# Substitutions in a nanobody directed at the KH domain of Era

The starting design is a 122-residue nanobody (VHH) modelled against the KH type-2 domain of the GTPase Era from Carboxydothermus hydrogenoformans. All structures and binding changes described here are computed, not measured.

Target sequence: TREEIPHSVAVVVEEIKPRENSNTVYVSAVIYVERESQKGIIIGKNGQMLKEIGQRARLEIERLLGSNIYLDLWVKVKE

Starting nanobody: QWQLVESGGGLVQAGGSLRLSCTASGFTESILLMGWYRQTAGNEREWVAFIDRNGNTRYADSVKGRFTISRDNAKNTVYLQMNSLKPEDTAVYYCATITRGLSAGRPLDQYWGQGTPVTVSS

Numbering is sequential along each chain and follows no antibody scheme. The nanobody covers a target strand around V13 and I16, the following loop from P18, and a helix bearing I61, L64 and L65. Binder L32 and L33 in CDR1 lie against the strand, CDR2 meets the loop, and CDR3 spans strand and helix. Framework residues Y37 and W47 hydrogen-bond to the target backbone at the end of the helix.

Each design is compared with the reference, the best design so far, which is initially the starting nanobody.

## D52->N

Computed binding goes up with D52->N in CDR2. Both side chains rest against target P18, but asparagine adds a hydrogen bond to the backbone of target I16, plausibly because its amide can donate where a carboxylate cannot. Binder Y37 also gains a bond to the backbone of target L64, and binder P107 reaches target V11. This design becomes the reference.

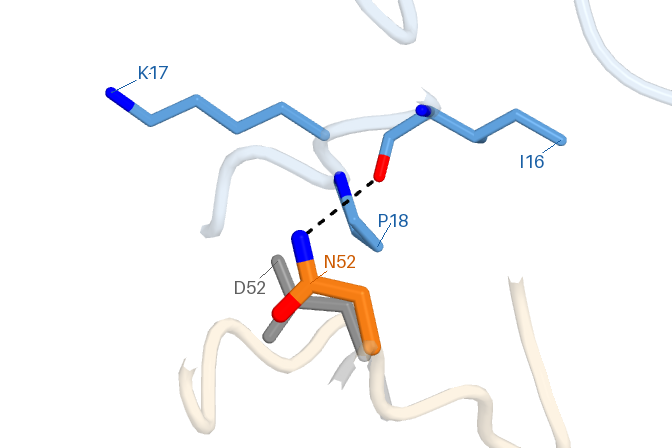
D52->N beside target I16, K17 and P18, with the old side chain in gray, the new one in orange and target residues in blue. Only one of the repeated predictions is pictured each time, with dashes for its possible hydrogen bonds; some don't hold up in repeat predictions, and the text doesn't count them.

## R100->Y

The R100->Y design is predicted to bind far more weakly. In the reference, this CDR3 arginine lies against target V12. The variant cannot be placed reliably, so its contacts are unknown, but a rigid, neutral ring may suit this strand and its acidic E14 less well than a flexible cation.

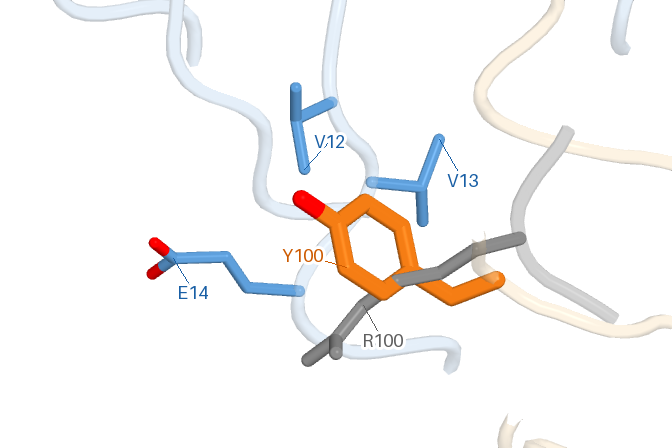
R100->Y overlaid on the reference pose, near target V12, V13 and E14.

## N52->Y

N52->Y is expected to reduce affinity. Tyrosine touches target I16 and P18 but gives up the backbone hydrogen bond to I16. Binder W47 also loses its bond to target G66, and binder N56 its contact with target K17. Position 52 appears to benefit more from a compact amide than from added bulk, and asparagine stays.

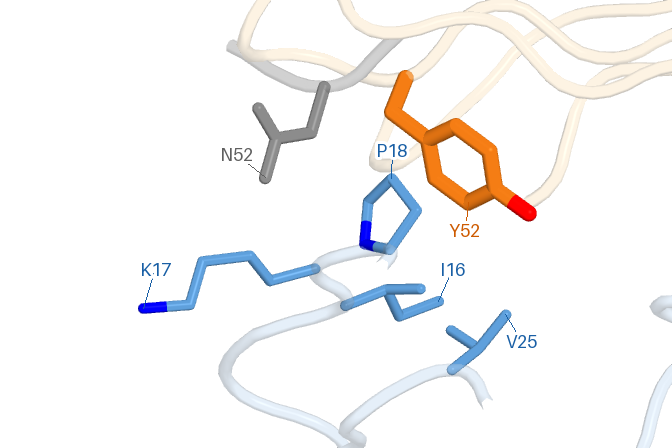
N52->Y with target I16, K17, P18 and V25.

## R58->K

Predicted binding is stronger with R58->K in CDR2. Arginine contacts target N23 and V25 and bonds to the N23 backbone, whereas lysine lies against target P18 and bonds to the S22 backbone. Elsewhere, binder Y37 and W47 gain contact with target L65 and S67 respectively, and the backbone of binder Y59 bonds to target E20. The slimmer cation may let the surfaces settle together. K58 is carried forward.

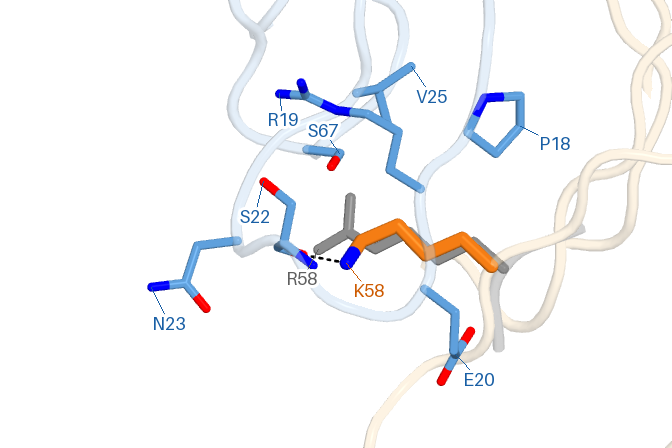
R58->K among target P18, R19, E20, S22, N23, V25 and S67.

## N56->A

N56->A leaves computed binding essentially unchanged. The CDR2 asparagine rests on target K17, while alanine only grazes K17 and P18, suggesting that this contact contributes little. The reference keeps N56.

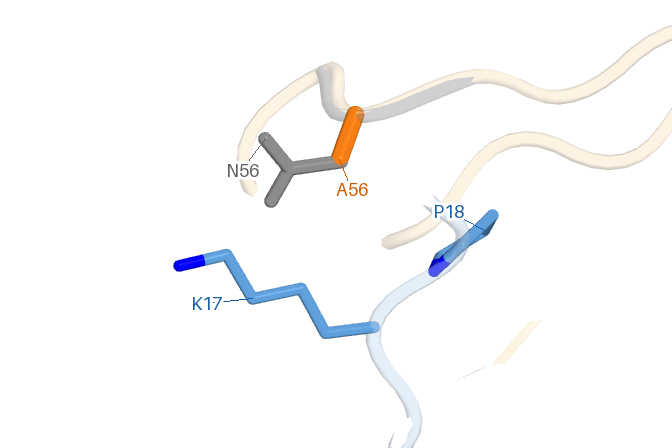
N56->A next to target K17 and P18.

## Q110->F

With Q110->F in CDR3, computed binding goes down sharply. Glutamine sits against target L64 and hydrogen-bonds to its backbone. The phenylalanine side chain cannot form that bond, a possible cause of the decline, although no dependable pose is available to confirm it.

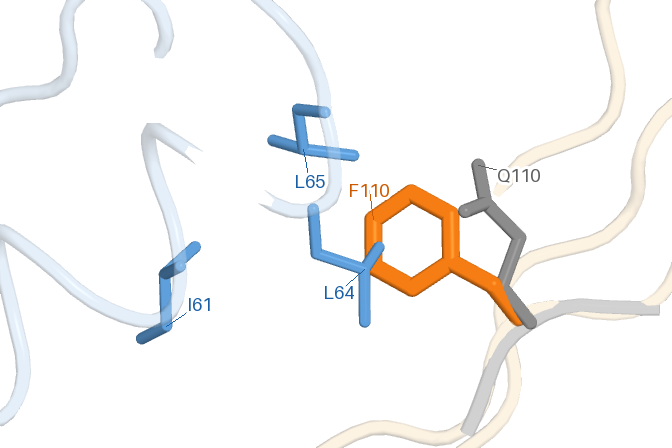
Q110->F superimposed on the reference pose, with target I61, L64 and L65.

## F50->L

F50->L in CDR2 is expected to enhance affinity. Both residues contact target P18, so the contacts do not explain the gain. A smaller, more flexible hydrophobic side chain may simply fit the proline ring more comfortably. L50 joins N52 and K58 in the reference.

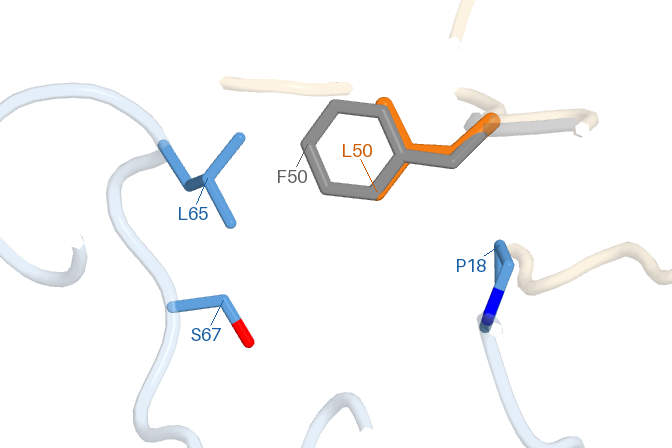
F50->L with target P18, L65 and S67.

## L32->I + N56->D

The design carrying L32->I + N56->D is predicted to bind more weakly. Isoleucine keeps leucine's contacts with target V13 and I16 and adds E15, while aspartate touches target K17 as asparagine does. Binder I98, however, loses contact with target L65. Neither substitution is tested alone, so the decline cannot be assigned to either, and both are dropped.

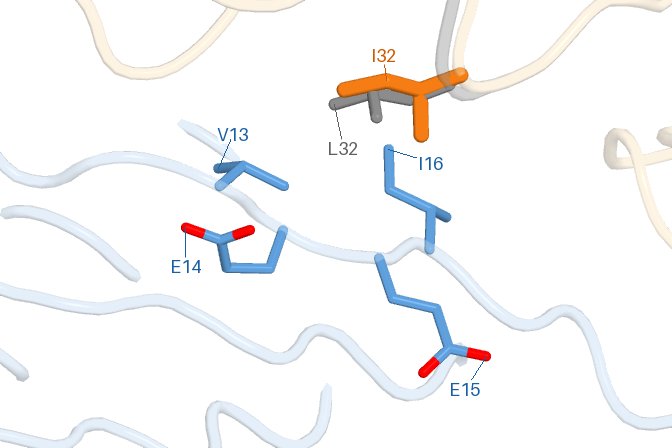
L32->I beside target V13, E14, E15 and I16.

## I51->T

Predicted binding is much weaker after I51->T. Neither side chain at this CDR2 position makes a lasting contact with the target, yet the nanobody shifts its pose. The effect is presumably indirect: isoleucine may provide hydrophobic support that positions the neighbouring L50 and N52.

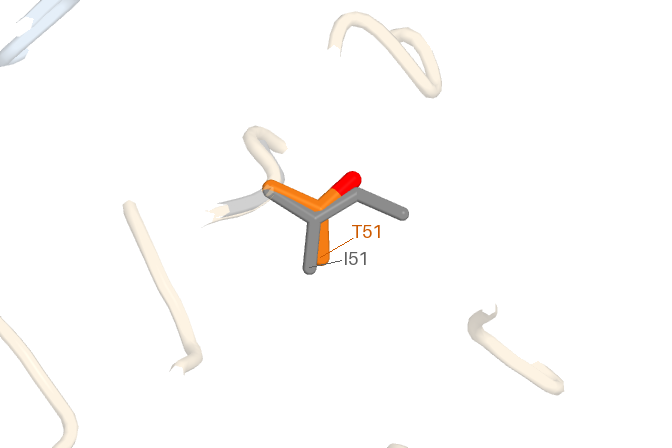
I51->T with the earlier binder laid onto the new pose and no target residue close enough to draw.

## L102->S

L102->S is expected to reduce affinity substantially. This CDR3 position has no consistent target contact as either leucine or serine, although binder K58 loses its hydrogen bond to the backbone of target R19 in the variant. Local contacts offer no explanation, but leucine may help to shape CDR3.

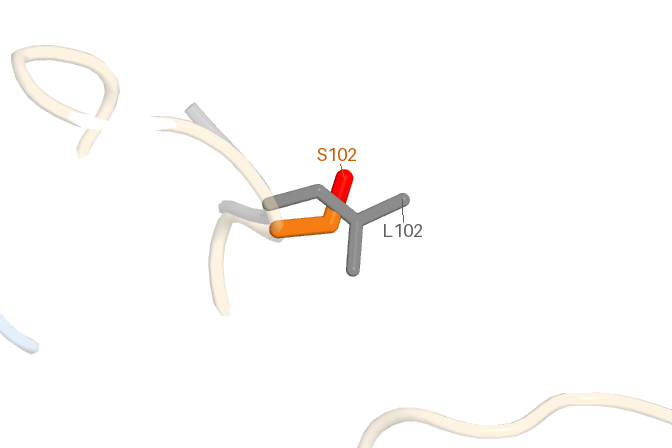
L102->S, with no target residue near enough to be shown.

## L32->M

The L32->M design is predicted to bind about as tightly as the reference. Methionine retains the contacts with target V13 and I16 and extends to E14 and E15. Touching more of the strand brings no evident benefit, perhaps because the added neighbours are charged and offer little hydrophobic surface. L32 is retained.

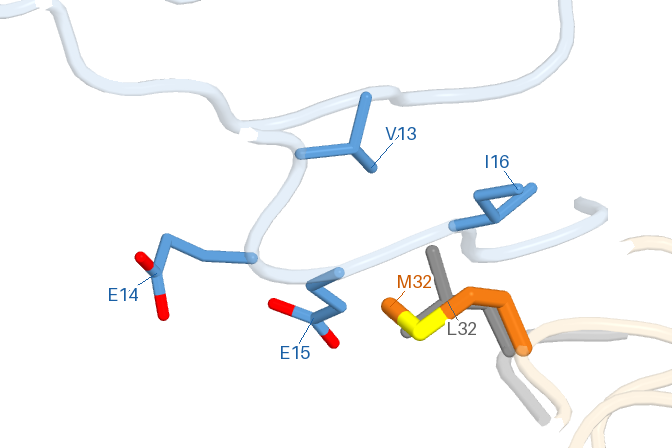
L32->M along target V13, E14, E15 and I16.

## I98->V + R106->K

Computed binding goes up with the CDR3 pair I98->V + R106->K. Isoleucine contacts target L64 and L65, whereas valine contacts I16 and L64, bridging strand and helix. Binder R106 only brushes target E60 in the reference, and lysine has no persistent partner. The altered hydrophobic packing could contribute, but the two effects cannot be separated. Both substitutions enter the reference.

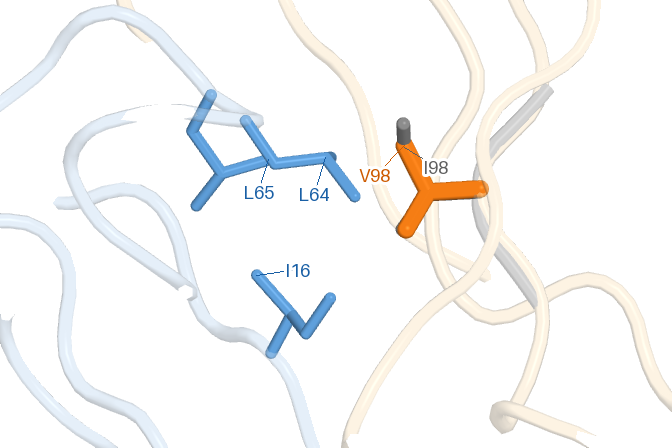
I98->V with target I16, L64 and L65.

## Q110->E

Q110->E makes predicted binding far weaker. The reference glutamine touches target L64 and bonds to its backbone, while the variant has no trustworthy pose. Glutamate is similar in shape but negatively charged and, like phenylalanine, lacks a side-chain hydrogen-bond donor. Together, the two designs suggest that the amide matters at this helix end, where backbone carbonyls are typically exposed.

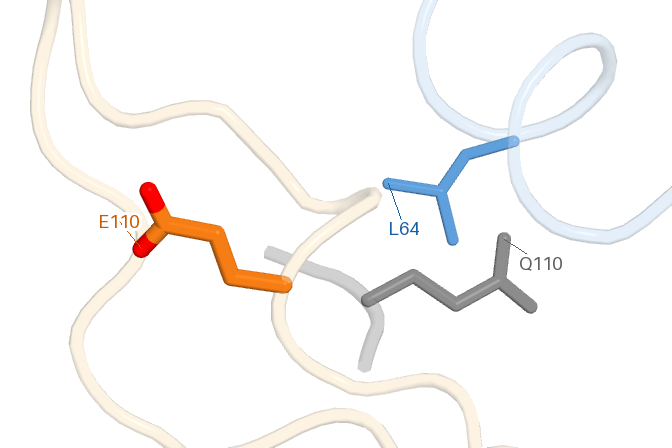
Q110->E placed on the reference pose beside target L64.

## P107->D

Computed binding goes down steeply with P107->D. Proline lies against E60 and I61 of the target helix, and the variant's placement is uncertain. Aspartate would bring a negative charge close to target E60 while removing a nonpolar ring that restrains CDR3, and either change could be costly.

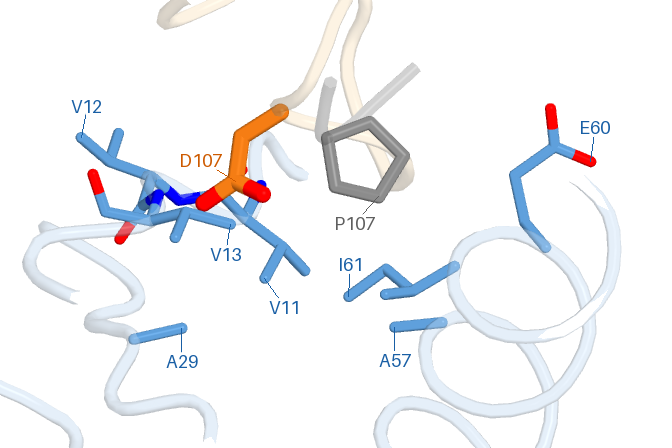
P107->D overlaid on the reference pose, with target residues including V11, V13, E60 and I61.

## G105->I

The G105->I design is predicted to bind much more weakly. Glycine makes only glancing contact with target V9, isoleucine finds no stable partner, and binder L50 loses its contact with target P18. CDR3 may need a backbone conformation here that glycine allows and a branched residue resists.

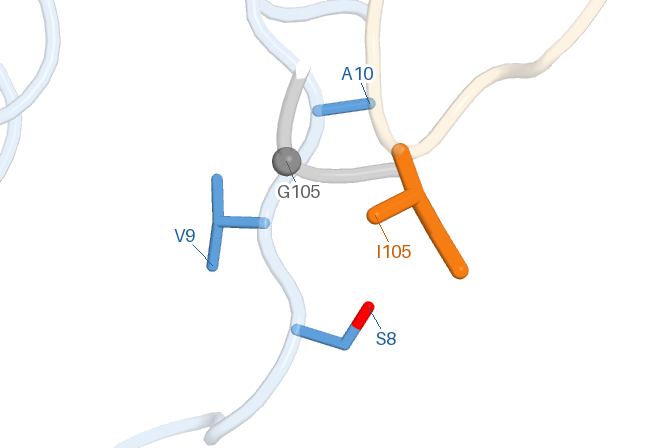
G105->I near target S8, V9 and A10.

## L108->S

L108->S is expected to reduce affinity greatly. This CDR3 leucine contacts target V13 and I16 on the strand and I61 and L64 on the helix. No reliable pose emerges for serine, which is probably too small and polar to cover that hydrophobic patch.

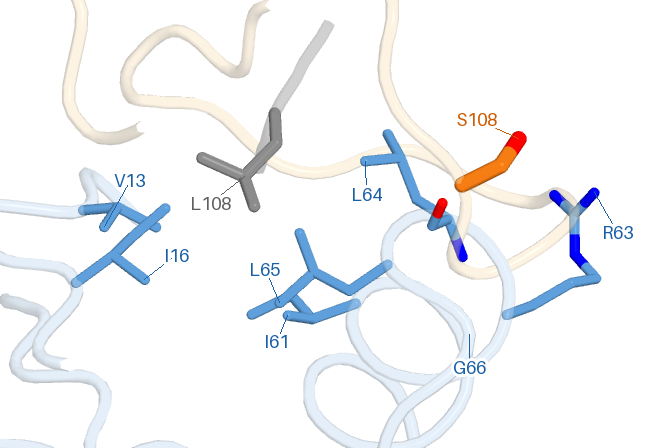
L108->S superimposed on the reference pose, with target residues including V13, I16, I61 and L64.

## D109->A

After D109->A, predicted binding is far weaker. Aspartate scarcely reaches target L64, and the variant cannot be positioned with confidence. So marginal a contact does not account for the loss, which may instead reflect a role in holding CDR3 in shape.

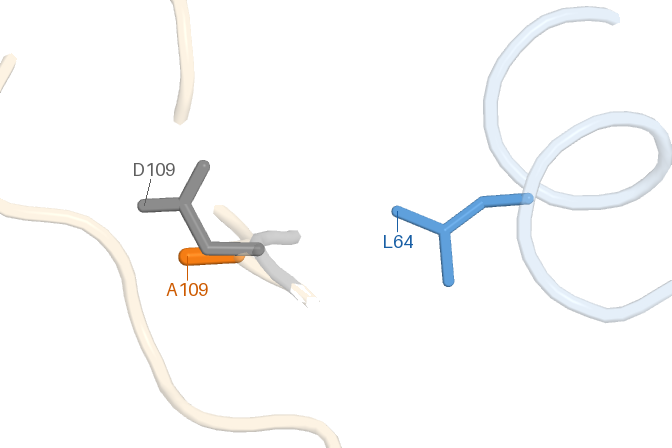
D109->A laid onto the reference pose near target L64.

## K58->F

With K58->F, computed binding goes down markedly. In the current reference, lysine lies along target P18 and R19 and bonds to the backbone of R19 and S22. The variant's pose is unresolved. Arginine and lysine both donate hydrogen bonds to this target loop, and the inability of a phenyl ring to do so may explain the result.

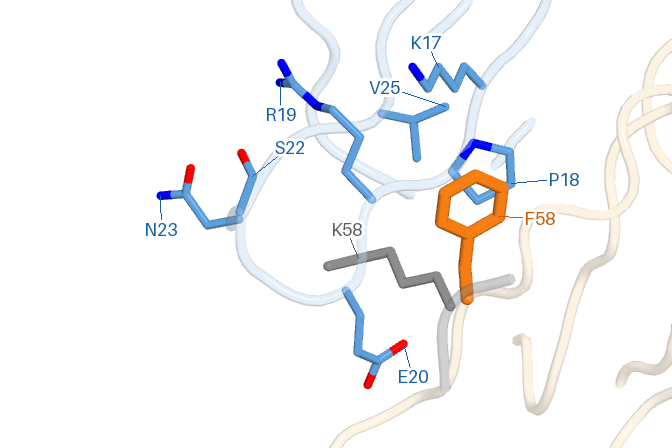
K58->F overlaid on the reference pose, with target residues including P18, R19, E20 and S22.

## T57->G

The T57->G design is predicted to bind far more weakly. Threonine only skims target P18, R19 and E20, and glycine yields no dependable pose. These light contacts explain little, but glycine could loosen the CDR2 backbone next to binder K58. The reference is unchanged.

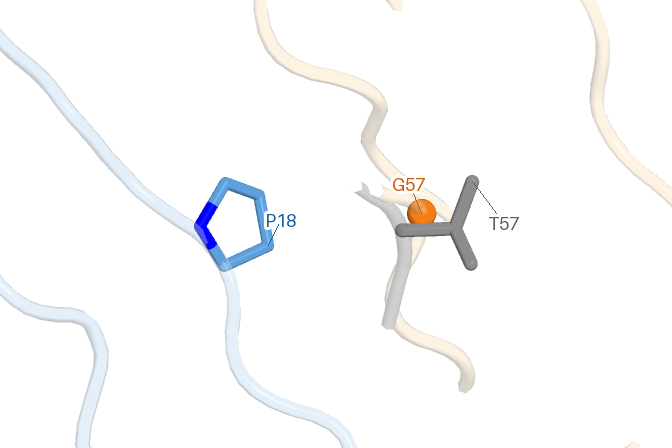
T57->G placed on the reference pose beside target P18.

## D52->N + R58->K + F50->L + I98->V + R106->K

The best design overall combines these substitutions. It is predicted to bind much more tightly than the starting nanobody, and its interface is modelled with confidence.

Final nanobody: QWQLVESGGGLVQAGGSLRLSCTASGFTESILLMGWYRQTAGNEREWVALINRNGNTKYADSVKGRFTISRDNAKNTVYLQMNSLKPEDTAVYYCATVTRGLSAGKPLDQYWGQGTPVTVSS

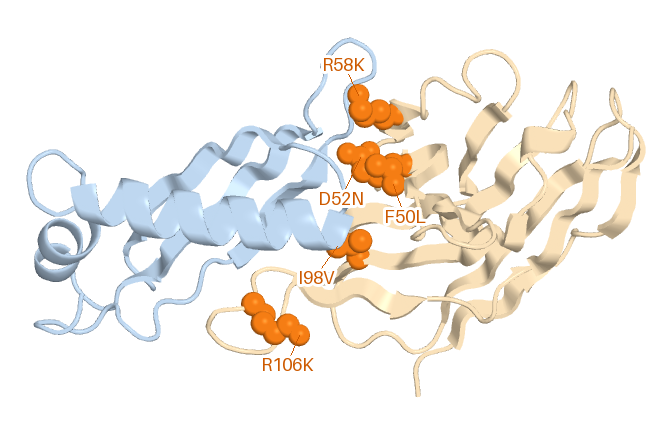
The whole final complex, with the target in pale blue, the binder in pale orange and side chains that differ from the start as orange spheres.

## What the predictions favor

The predictions favor nonpolar side chains over the target patch formed by V13, I16, I61 and L64. Binder L108 spans it, flanked by P107, V98 (tested only together with K106) and position 32, where leucine and methionine do about equally well. Binder L33 and L50 cover target P18, with leucine preferred to phenylalanine at position 50.

Around this patch, the favored side chains hydrogen-bond to the target backbone: binder N52 to I16, K58 to R19 and S22, Q110 to L64, and R100 to V13. Framework Y37 and W47 do likewise at target L65 and G66. The final model also has salt bridges from binder R100 to target E14 and from binder K64 to target E20.

The predictions argue against aromatic replacements at binder positions 52, 58, 100 and 110, acidic residues at 107 and 110, and a small polar residue at 108. They also favor keeping binder I51, T57, L102, G105 and D109. These residues have little or no contact with the target, yet the substitution tried at each greatly weakens predicted binding.